Researcher: An isoleucine near the target's N-terminus offers its strand backbone to an antibody loop. The target is a RelE/StbE family mRNA interferase toxin from a type II toxin-antitoxin system of the Patescibacteria group.

Its sequence is: MEIILSHDASKQYKRLPISDKTKINKKLITLYQDPYGGKKLAGELEGIRSLRVWPYCILYAINKKTNMVEMHKIAHRQSVYK

The starting antibody Fv is: VH: QVQLVQSGAEVKKPGSSVKVSCKASGGTISRFIISWVRQAPGQGLEWMGWISPLAELTNYAQKFQGRVIITADESSNTAYMELNSLKSEDTAVYYCAKSYNPNENFVFLGGPGAFDIWGQGTMVTVSS VL: DIVLTQTPLSLPVSLGDQASISCRSSQSLLHSDGVNYLHWYLQKPGQSPKLLIYKASNRFSGVPDRFSGSGSGTDFTLKISRVEAEDLGVYFCSQSVQYDRLTFGAGTKLELK

Predicted structure:
């Protein structure tokens, strides 16, 4: 399943140091092969999944109409638990 | 409307290198995945690799690993493919192609998919 | 690598005929997401390939509805309900189920009898 980013997520991603991008890229390859592998979230975040890449969490959804992984947010782990 | 325009035809000697350019217009190259695909005369299509400029990530077909370098330059909106240690078997038309993204509001990061826009091709002839 | 075997290699037709082109894969192209990552292209003489069908059955924008794709797993078919002169050329299937090992079929030449 192809991986695309929202406008906001693409800006967050582009600003990351190369070392953080490299770690995120390794985890994103796993979503290409298994898009349902991220943790399902509940409540107000229903339909959103999280993929952990310390110190970040990647928030994404699966768009079944386009068959693509849509990354919506790259969040620092501390802010995600708030 | 997105277009990919490639550099002109080249004649090379065995053992040399070639660098083909692929300039995007009507779009920003860092929003795309660019693949390189070649076609020897009278032959089928052969995928060489892809680049995600935003991810700073490349993947090469094993056949070309160690000989091919795919890069992108956001400031010139251009992708490049360099093939080293040329042999006569490398004589082909070289295409760049962009992965199809049906959701234009999103930026492509990974997973090449289908190719919706192709460059016009660059003939590279390797002869002694 | 995944091998895509196209049959026939050459398909002579008259204008107005129905045409059918087969692509058989050495491994399943049905991904864990339930989608077949099989695509079809047309290459006319002296031109770049053009996308016709993506993910087995989806017509790309601007492709006439006389083109249809079907199949799943290892067996795929491209059909042209009524061949027109502009449809002549070489048809390729391609797979992208493996993000780092894309492959193409050898091609099927659609030509006039």
């Amino acid at each position: 399943m192809e991986i695309i980013l929202s406008h906001d997520a693409s800006k967050q991603y582009k600003r990351l140091p190369i070392s953080d991008k490299t770690k995120i890229n390794k985890k994103l390859i796993t979503l290409y092969q298994d898009p349902y592998g991220g943790k399902k979230l509940a409540g107000e975040l229903e339909g959103i999944r999280s993929l952990r890449v310390w110190p970040y969490c990647i928030l994404y959804a699966i768009n079944k109409k386009t068959n693509m992984v849509e990354m919506h947010k790259i969040a620092h782990r501390q802010s995600v638990y708030k | 409307q997105v277009q990919l325009v490639q550099s002109g035809a080249e004649v090379k000697k065995p053992g040399s290198s070639v660098k083909v350019s692929c300039k995007a217009s009507g779009g920003t190259i860092s929003r795309f995945i660019i693949s390189w695909v070649r076609q020897a005369p009278g032959q089928g299509l052969e995928w060489m690799g892809w680049i995600s400029p935003l991810a700073e990530l490349t993947n090469y077909a094993q056949k070309f690993q160690g000989r091919v370098i795919i890069t992108a330059d956001e400031s010139s909106n251009t992708a490049y493919m360099e093939l080293n240690s040329l042999k006569s078997e490398d004589t082909a038309v070289y295409y760049c192609a962009k992965s199809y993204n049906p959701n234009e509001n999103f930026v492509f990061l990974g997973g090449p998919g289908a190719f919706d826009i192709w460059g016009q091709g660059t003939m590279v002839t390797v002869s002694s | 690598d995944i091998v895509l075997t196209q049959t026939p290699l050459s398909l002579p037709v008259s204008l107005g005929d129905q045409a059918s082109i087969s692509c058989r894969s050495s491994q399943s192209l049905l991904h864990s997401d339930g989608v077949n990552y099989l695509h079809w292209y047309l290459q006319k003489p002296g031109q770049s390939p053009k996308l016709l069908i993506y993910k087995a059955s989806n017509r790309f924008s601007g492709v006439p509805d006389r083109f249809s794709g079907s199949g799943s797993g290892t067996d795929f078919t491209l059909k042209i309900s009524r061949v027109e002169a502009e449809d002549l050329g070489v048809y390729f299937c391609s797979q992208s189920v493996q993000y780092d090992r894309l492959t193409f079929g050898a091609g099927t030449k659609l030509e006039l009898k």

Modeller: The structures and outcomes here all come from computed models of the interface, and none is confirmed by experiment. Binder residues carry a VH or VL label, numbered sequentially along each chain.

Researcher: What does arginine in place of VH Phe106, in CDR-H3, do?

Modeller: Predicted binding is greatly reduced. The phenylalanine lies across target Ile4, Leu5, Ser6, Glu70 and His72. Arginine forms a salt bridge with Glu70 but otherwise keeps only Ile4, suggesting that a charge pair cannot replace the ring's broad coverage.

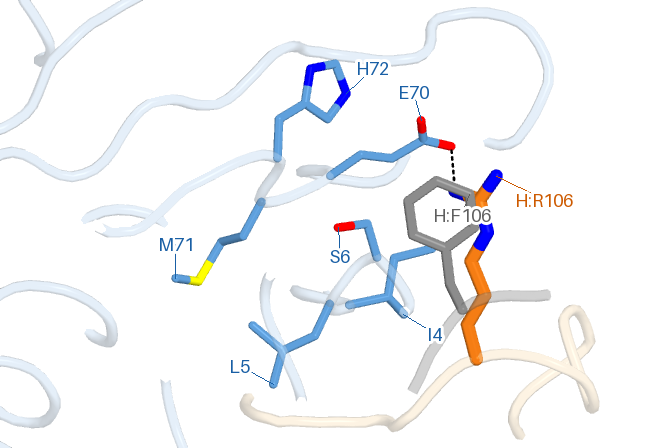
Arginine (orange) in place of VH Phe106 (gray), with target residues including Ile4, Glu70 and His72 (blue). Each close-up shows one of several predicted models, with close polar atoms joined by dashes; the discussion ignores those that don't recur across predictions.

Researcher: And alanine in place of VH Tyr100, with serine in place of VH Gly110?

Modeller: This design scores far below the parent sequence, the best so far, and has no reliable docked arrangement. In CDR-H3, the tyrosine only grazes target Met68, while the glycine pairs with the backbone of target Ile3. Either change could be responsible.

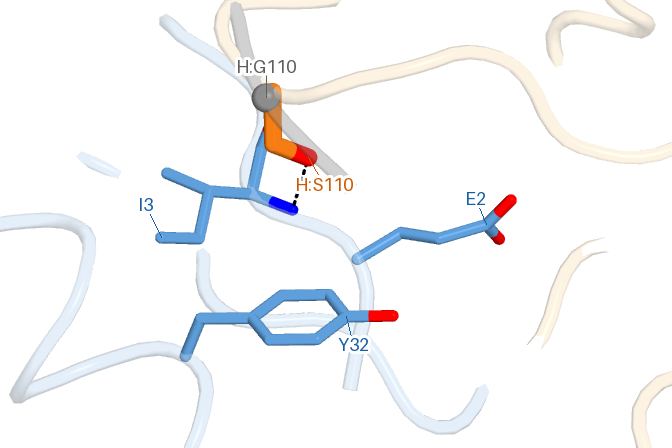
Serine in place of VH Gly110, with target Glu2, Ile3 and Tyr32.

Researcher: What about valine in place of VH Leu54, in CDR-H2, with tyrosine in place of VH Phe106?

Modeller: The predicted effect is positive, and both changes enter the parent sequence. Valine contacts target Leu5, whereas leucine meets Tyr13 and Lys14. Tyrosine keeps an aromatic ring over target Ile4, Leu5, Ser6 and Glu70, though not His72. Neither change can be credited alone.

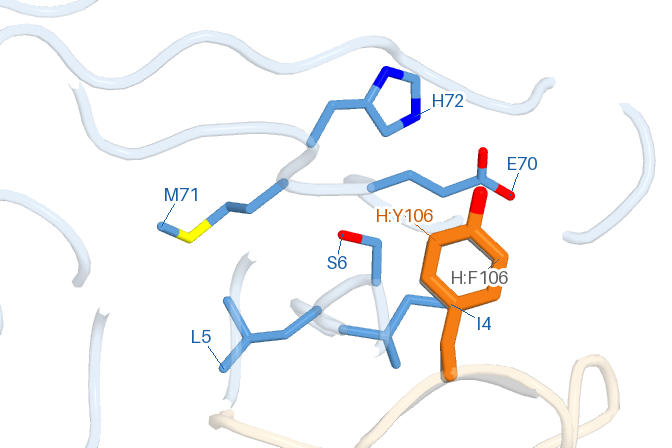
Tyrosine in place of VH Phe106, with target Ile4, Leu5, Ser6 and Glu70.

Researcher: How does aspartate in place of VH Pro102 fare, alongside asparagine in place of VH Gly111?

Modeller: It is a much poorer predicted binder, with no trustworthy placement. The proline rests against target Thr66 and Met68, and the glycine skims Glu2 and Tyr32. Both residue types shape loops, so CDR-H3 may lose its conformation.

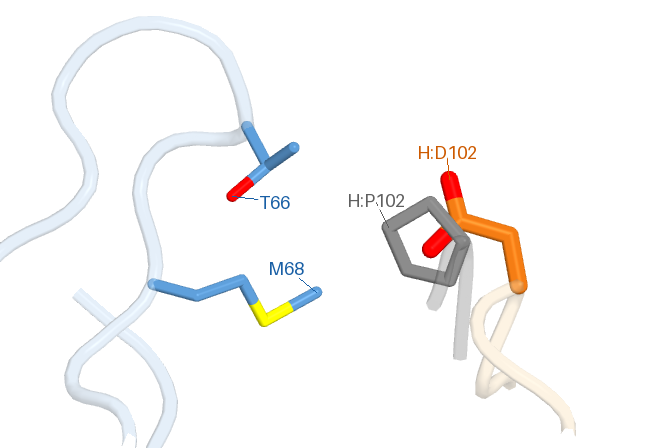
Aspartate in place of VH Pro102, with target Thr66 and Met68.

Researcher: And phenylalanine in place of VH Leu109?

Modeller: Predicted binding is improved, and the change is kept. This CDR-H3 residue retains its backbone hydrogen bond to target Ile3 and its contacts with Ile3, Leu5, Tyr13 and Leu28. The larger ring probably fills this hydrophobic patch between strand and helices more fully, although VH Glu74 loses its salt bridge to target Lys14.

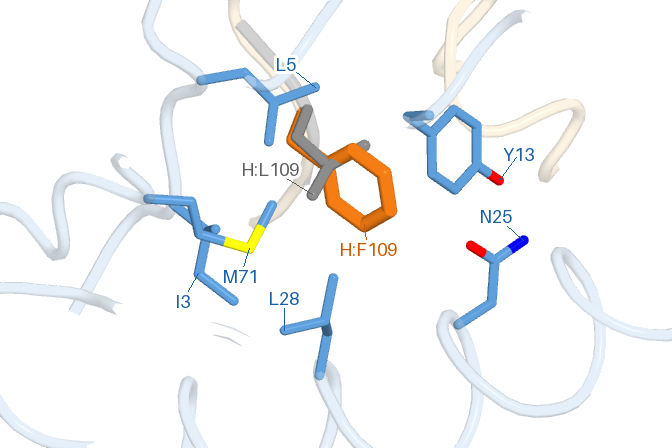
Phenylalanine in place of VH Leu109, with target Ile3, Leu5, Tyr13 and Leu28.

Researcher: What of methionine in place of VH Val54, with asparagine in place of VH Gly113?

Modeller: Predicted binding is essentially unchanged, so the parent sequence stays. Methionine reaches beyond target Leu5 to Ser10 and Lys14, and asparagine hydrogen-bonds to target Glu2, which glycine hardly reaches. The added contacts bring no clear net benefit.

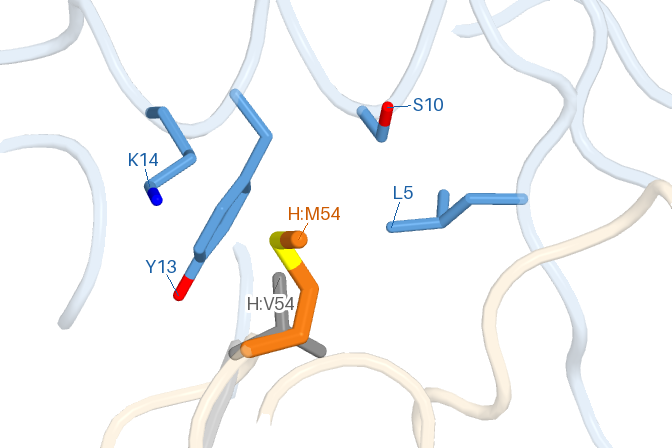
Methionine in place of VH Val54, with target Leu5, Ser10 and Lys14.

Researcher: And valine in place of VH Tyr106, with alanine in place of VL Tyr37, in CDR-L1?

Modeller: The predicted effect is strongly negative, leaving the binding mode uncertain. One change removes the ring over the target strand, and the other removes a side chain that hydrogen-bonds to target Asn67 and the Met1 backbone. Both losses may matter.

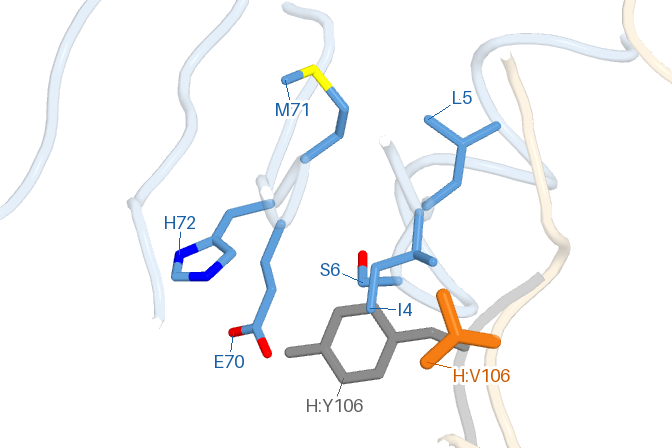
Valine in place of VH Tyr106, with target Ile4, Leu5, Ser6 and Glu70.

Researcher: What about asparagine in place of VH Tyr106 alone?

Modeller: It scores below the parent sequence. Asparagine keeps target Ile4 and Leu5 but loses Ser6 and Glu70, probably because it cannot span the surface that the ring covers.

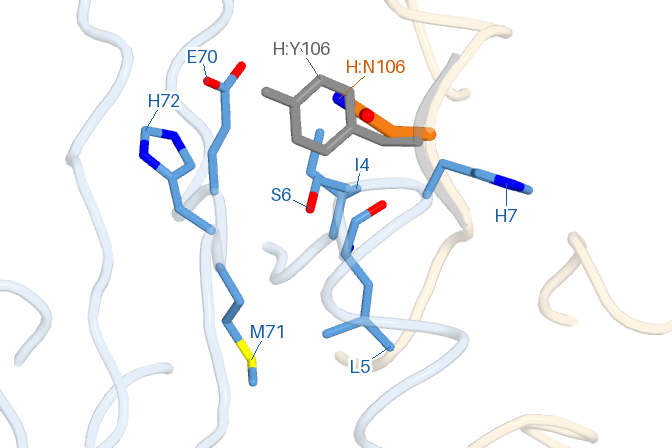
Asparagine in place of VH Tyr106, with target Ile4, Leu5, Ser6 and Glu70.

Researcher: What does tyrosine in place of VH Gly113, in CDR-H3, do?

Modeller: Predicted binding is sharply reduced. The ring turns a glancing contact with target Glu2 into packing, but VH Val54 loses target Leu5 and VL Tyr37 stops packing against target Met1. The bulk may displace other parts of the interface.

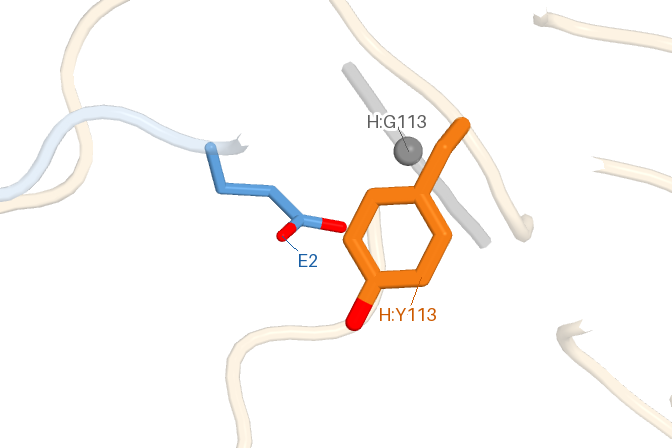
Tyrosine in place of VH Gly113, with target Glu2.

Researcher: And isoleucine in place of VH Tyr106?

Modeller: That design scores far below the parent sequence. Like asparagine, isoleucine keeps only target Ile4 and Leu5, and here VH Asn103 also loses its hydrogen bond to target Glu70. Hydrophobicity alone seems no substitute for a flat ring.

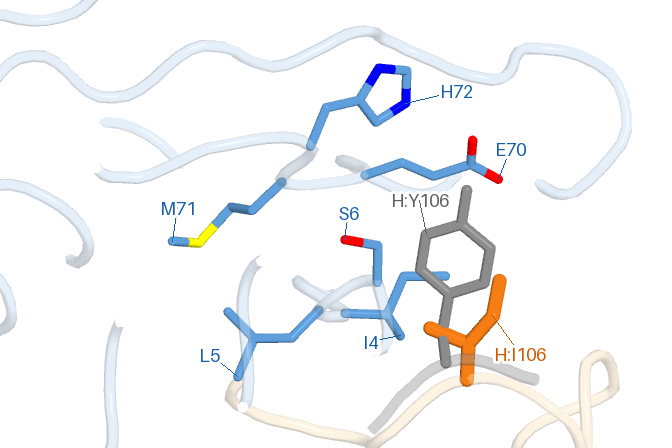
Isoleucine in place of VH Tyr106, with target Ile4, Leu5, Ser6 and Glu70.

Researcher: How about aspartate in place of VH Asn101, in CDR-H3?

Modeller: The predicted effect is strongly negative. Either residue only brushes target Ile4 and Met68, and the lost contact between VH Val54 and target Leu5 hardly explains so large a drop. A charge may be poorly accommodated here.

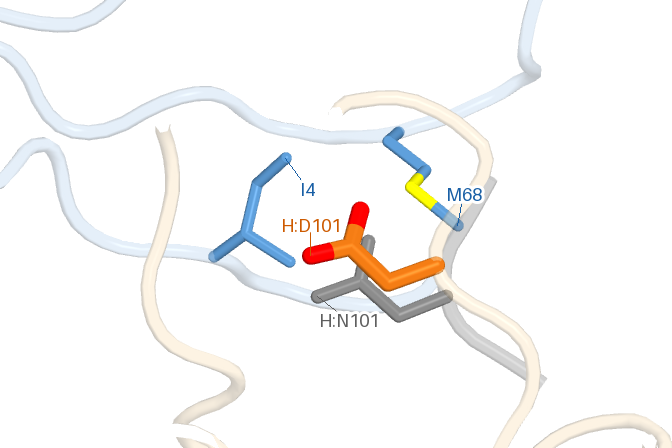
Aspartate in place of VH Asn101, with target Ile4 and Met68.

Researcher: And aspartate in place of VH Tyr106, with glutamine in place of VL Asp33?

Modeller: This is a far poorer predicted binder. The new aspartate loses the ring's packing against target Ser6 and Glu70 and brings a negative charge near that glutamate, which probably repels it. In CDR-L1, glutamine trades a hydrogen bond with target Asn67 for one with Tyr36, but its separate effect is unknown.

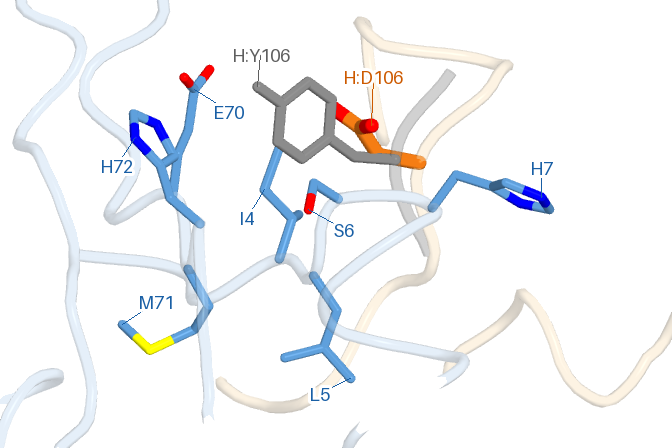
Aspartate in place of VH Tyr106, with target Ile4, Leu5 and Glu70.

Researcher: What happens with arginine in place of VL Tyr99, in CDR-L3?

Modeller: Predicted binding is reduced. Arginine still lies against target Ile29 and Tyr32, but a flexible, charged chain may suit them less than a ring. VL Asp33 and VL Tyr37 also lose their hydrogen bonds to target Asn67.

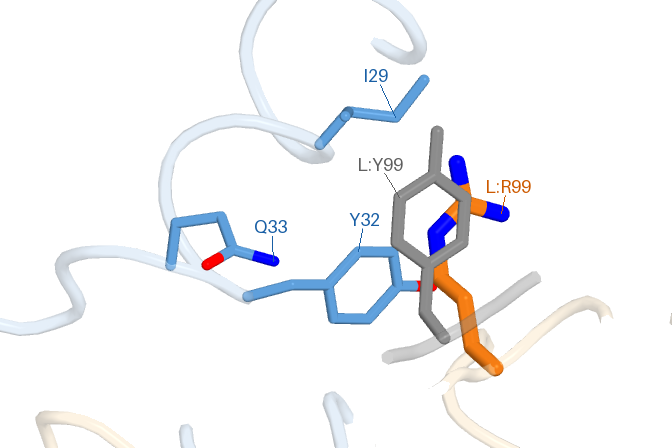
Arginine in place of VL Tyr99, with target Ile29, Tyr32 and Gln33.

Researcher: And leucine in place of VH Gly110, with aspartate in place of VL Gln98?

Modeller: This design is a better predicted binder and becomes the parent sequence. Leucine keeps the backbone bond to target Ile3 and adds hydrophobic contact with Ile3 and Ile29. In CDR-L3, aspartate only grazes target Tyr32, as glutamine does. The new packing is a plausible cause, but the changes are not separated.

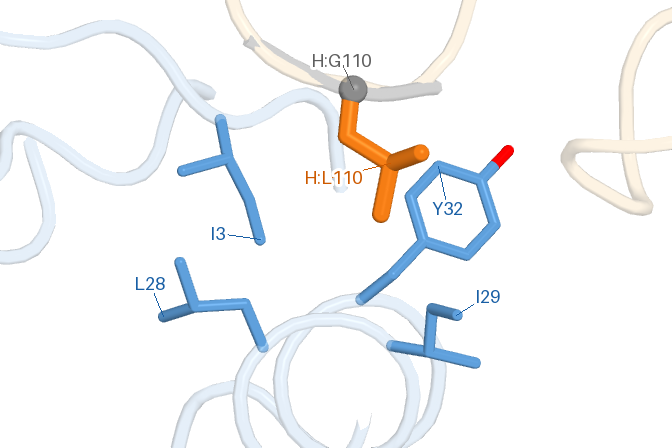
Leucine in place of VH Gly110, with target Ile3, Leu28, Ile29 and Tyr32.

Researcher: What about glutamate in place of VH Leu110, with arginine in place of VL Tyr37?

Modeller: It scores far below the parent sequence, and no dependable complex emerges. Glutamate would put a charge against target Ile3 and Ile29, while arginine may disrupt the tyrosine's bonds to target Met1 and Asn67. Either could account for the drop.

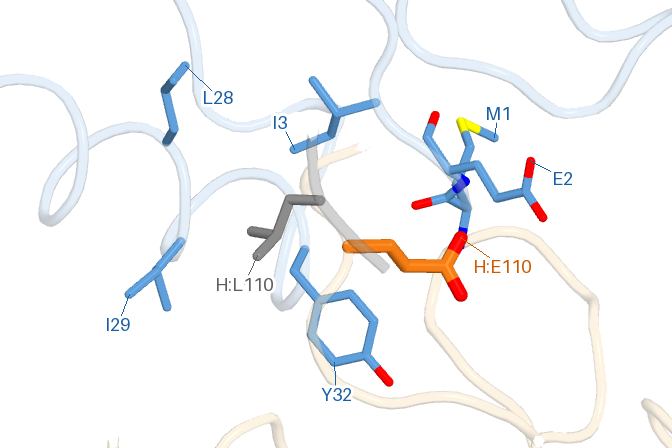
Glutamate in place of VH Leu110, with target Ile3, Ile29 and Tyr32.

Researcher: And tryptophan in place of VH Val54, with asparagine in place of VH Leu57?

Modeller: The predicted effect is negative. Where valine makes only faint contact, tryptophan meets target Ser10 and Lys14 and hydrogen-bonds to the Ser10 backbone. But target Asn25 loses both the leucine's packing and its bond to the VH Ala55 backbone, which may outweigh those gains in CDR-H2.

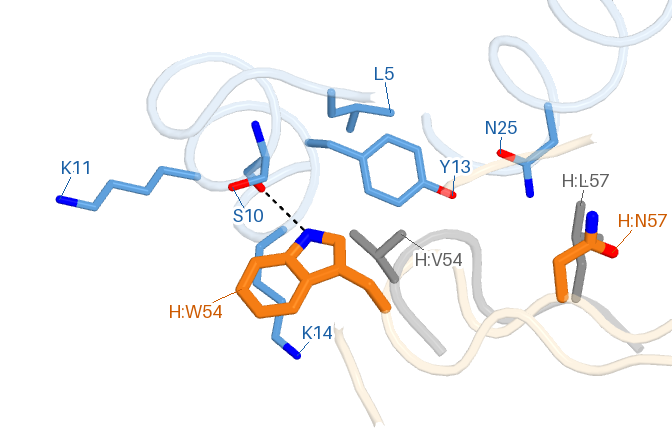
Tryptophan in place of VH Val54 and asparagine in place of VH Leu57, with target Ser10, Lys14 and Asn25.

Researcher: What does tryptophan in place of VH Phe108 do?

Modeller: Predicted binding is reduced. Either ring at this CDR-H3 position contacts target Glu2, Ile4 and Met68, but with tryptophan, VL Lys55 loses packing and a hydrogen bond with target Asn67. The larger ring may crowd its neighbours.

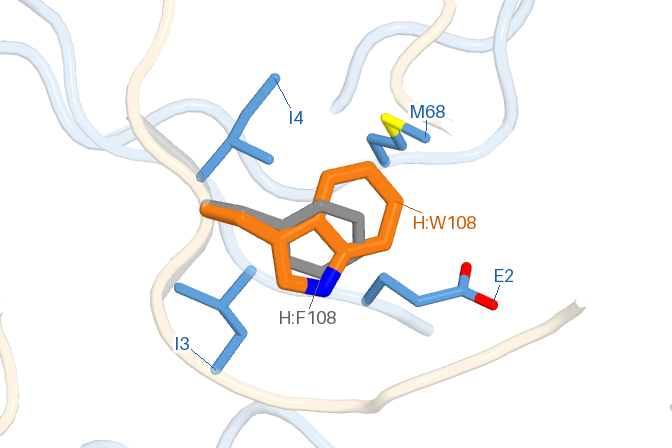
Tryptophan in place of VH Phe108, with target Glu2, Ile4 and Met68.

Researcher: Which design is best overall?

Modeller: It is the one carrying VH Val54, Tyr106, Phe109 and Leu110 with VL Asp98. It scores far above the start, with a confidently predicted interface.

Its sequence is: VH: QVQLVQSGAEVKKPGSSVKVSCKASGGTISRFIISWVRQAPGQGLEWMGWISPVAELTNYAQKFQGRVIITADESSNTAYMELNSLKSEDTAVYYCAKSYNPNENYVFFLGPGAFDIWGQGTMVTVSS VL: DIVLTQTPLSLPVSLGDQASISCRSSQSLLHSDGVNYLHWYLQKPGQSPKLLIYKASNRFSGVPDRFSGSGSGTDFTLKISRVEAEDLGVYFCSQSVDYDRLTFGAGTKLELK

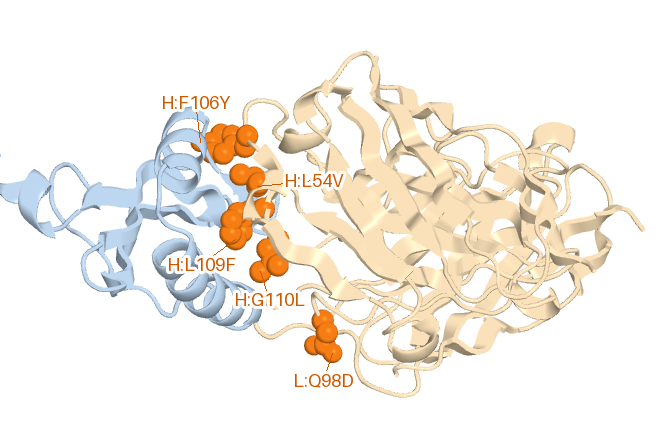
The final complex, with the target pale blue, the binder pale orange and the changed side chains as orange spheres.

Researcher: So what does this target want from a binder?

Modeller: The predictions favor a CDR-H3 that pairs its backbone with target Ile3 and Leu5 and covers the surrounding surface with well-fitted, largely nonpolar side chains. That means an aromatic ring at VH 106, phenylalanine over tryptophan at VH 108, phenylalanine over leucine at VH 109, and probably leucine at VH 110. Around this core, they favor keeping VL Tyr99 against target Ile29 and Tyr32, and the VL hydrogen bonds to target Met1 and Asn67.

They disfavor the nonaromatic replacements at VH 106, aspartate at VH 101 and tyrosine at VH 113. Paired changes also suggest avoiding acidic residues at VH 102 and VH 110, and keeping VL Tyr37. A new salt bridge or hydrogen bond does not by itself improve predicted binding.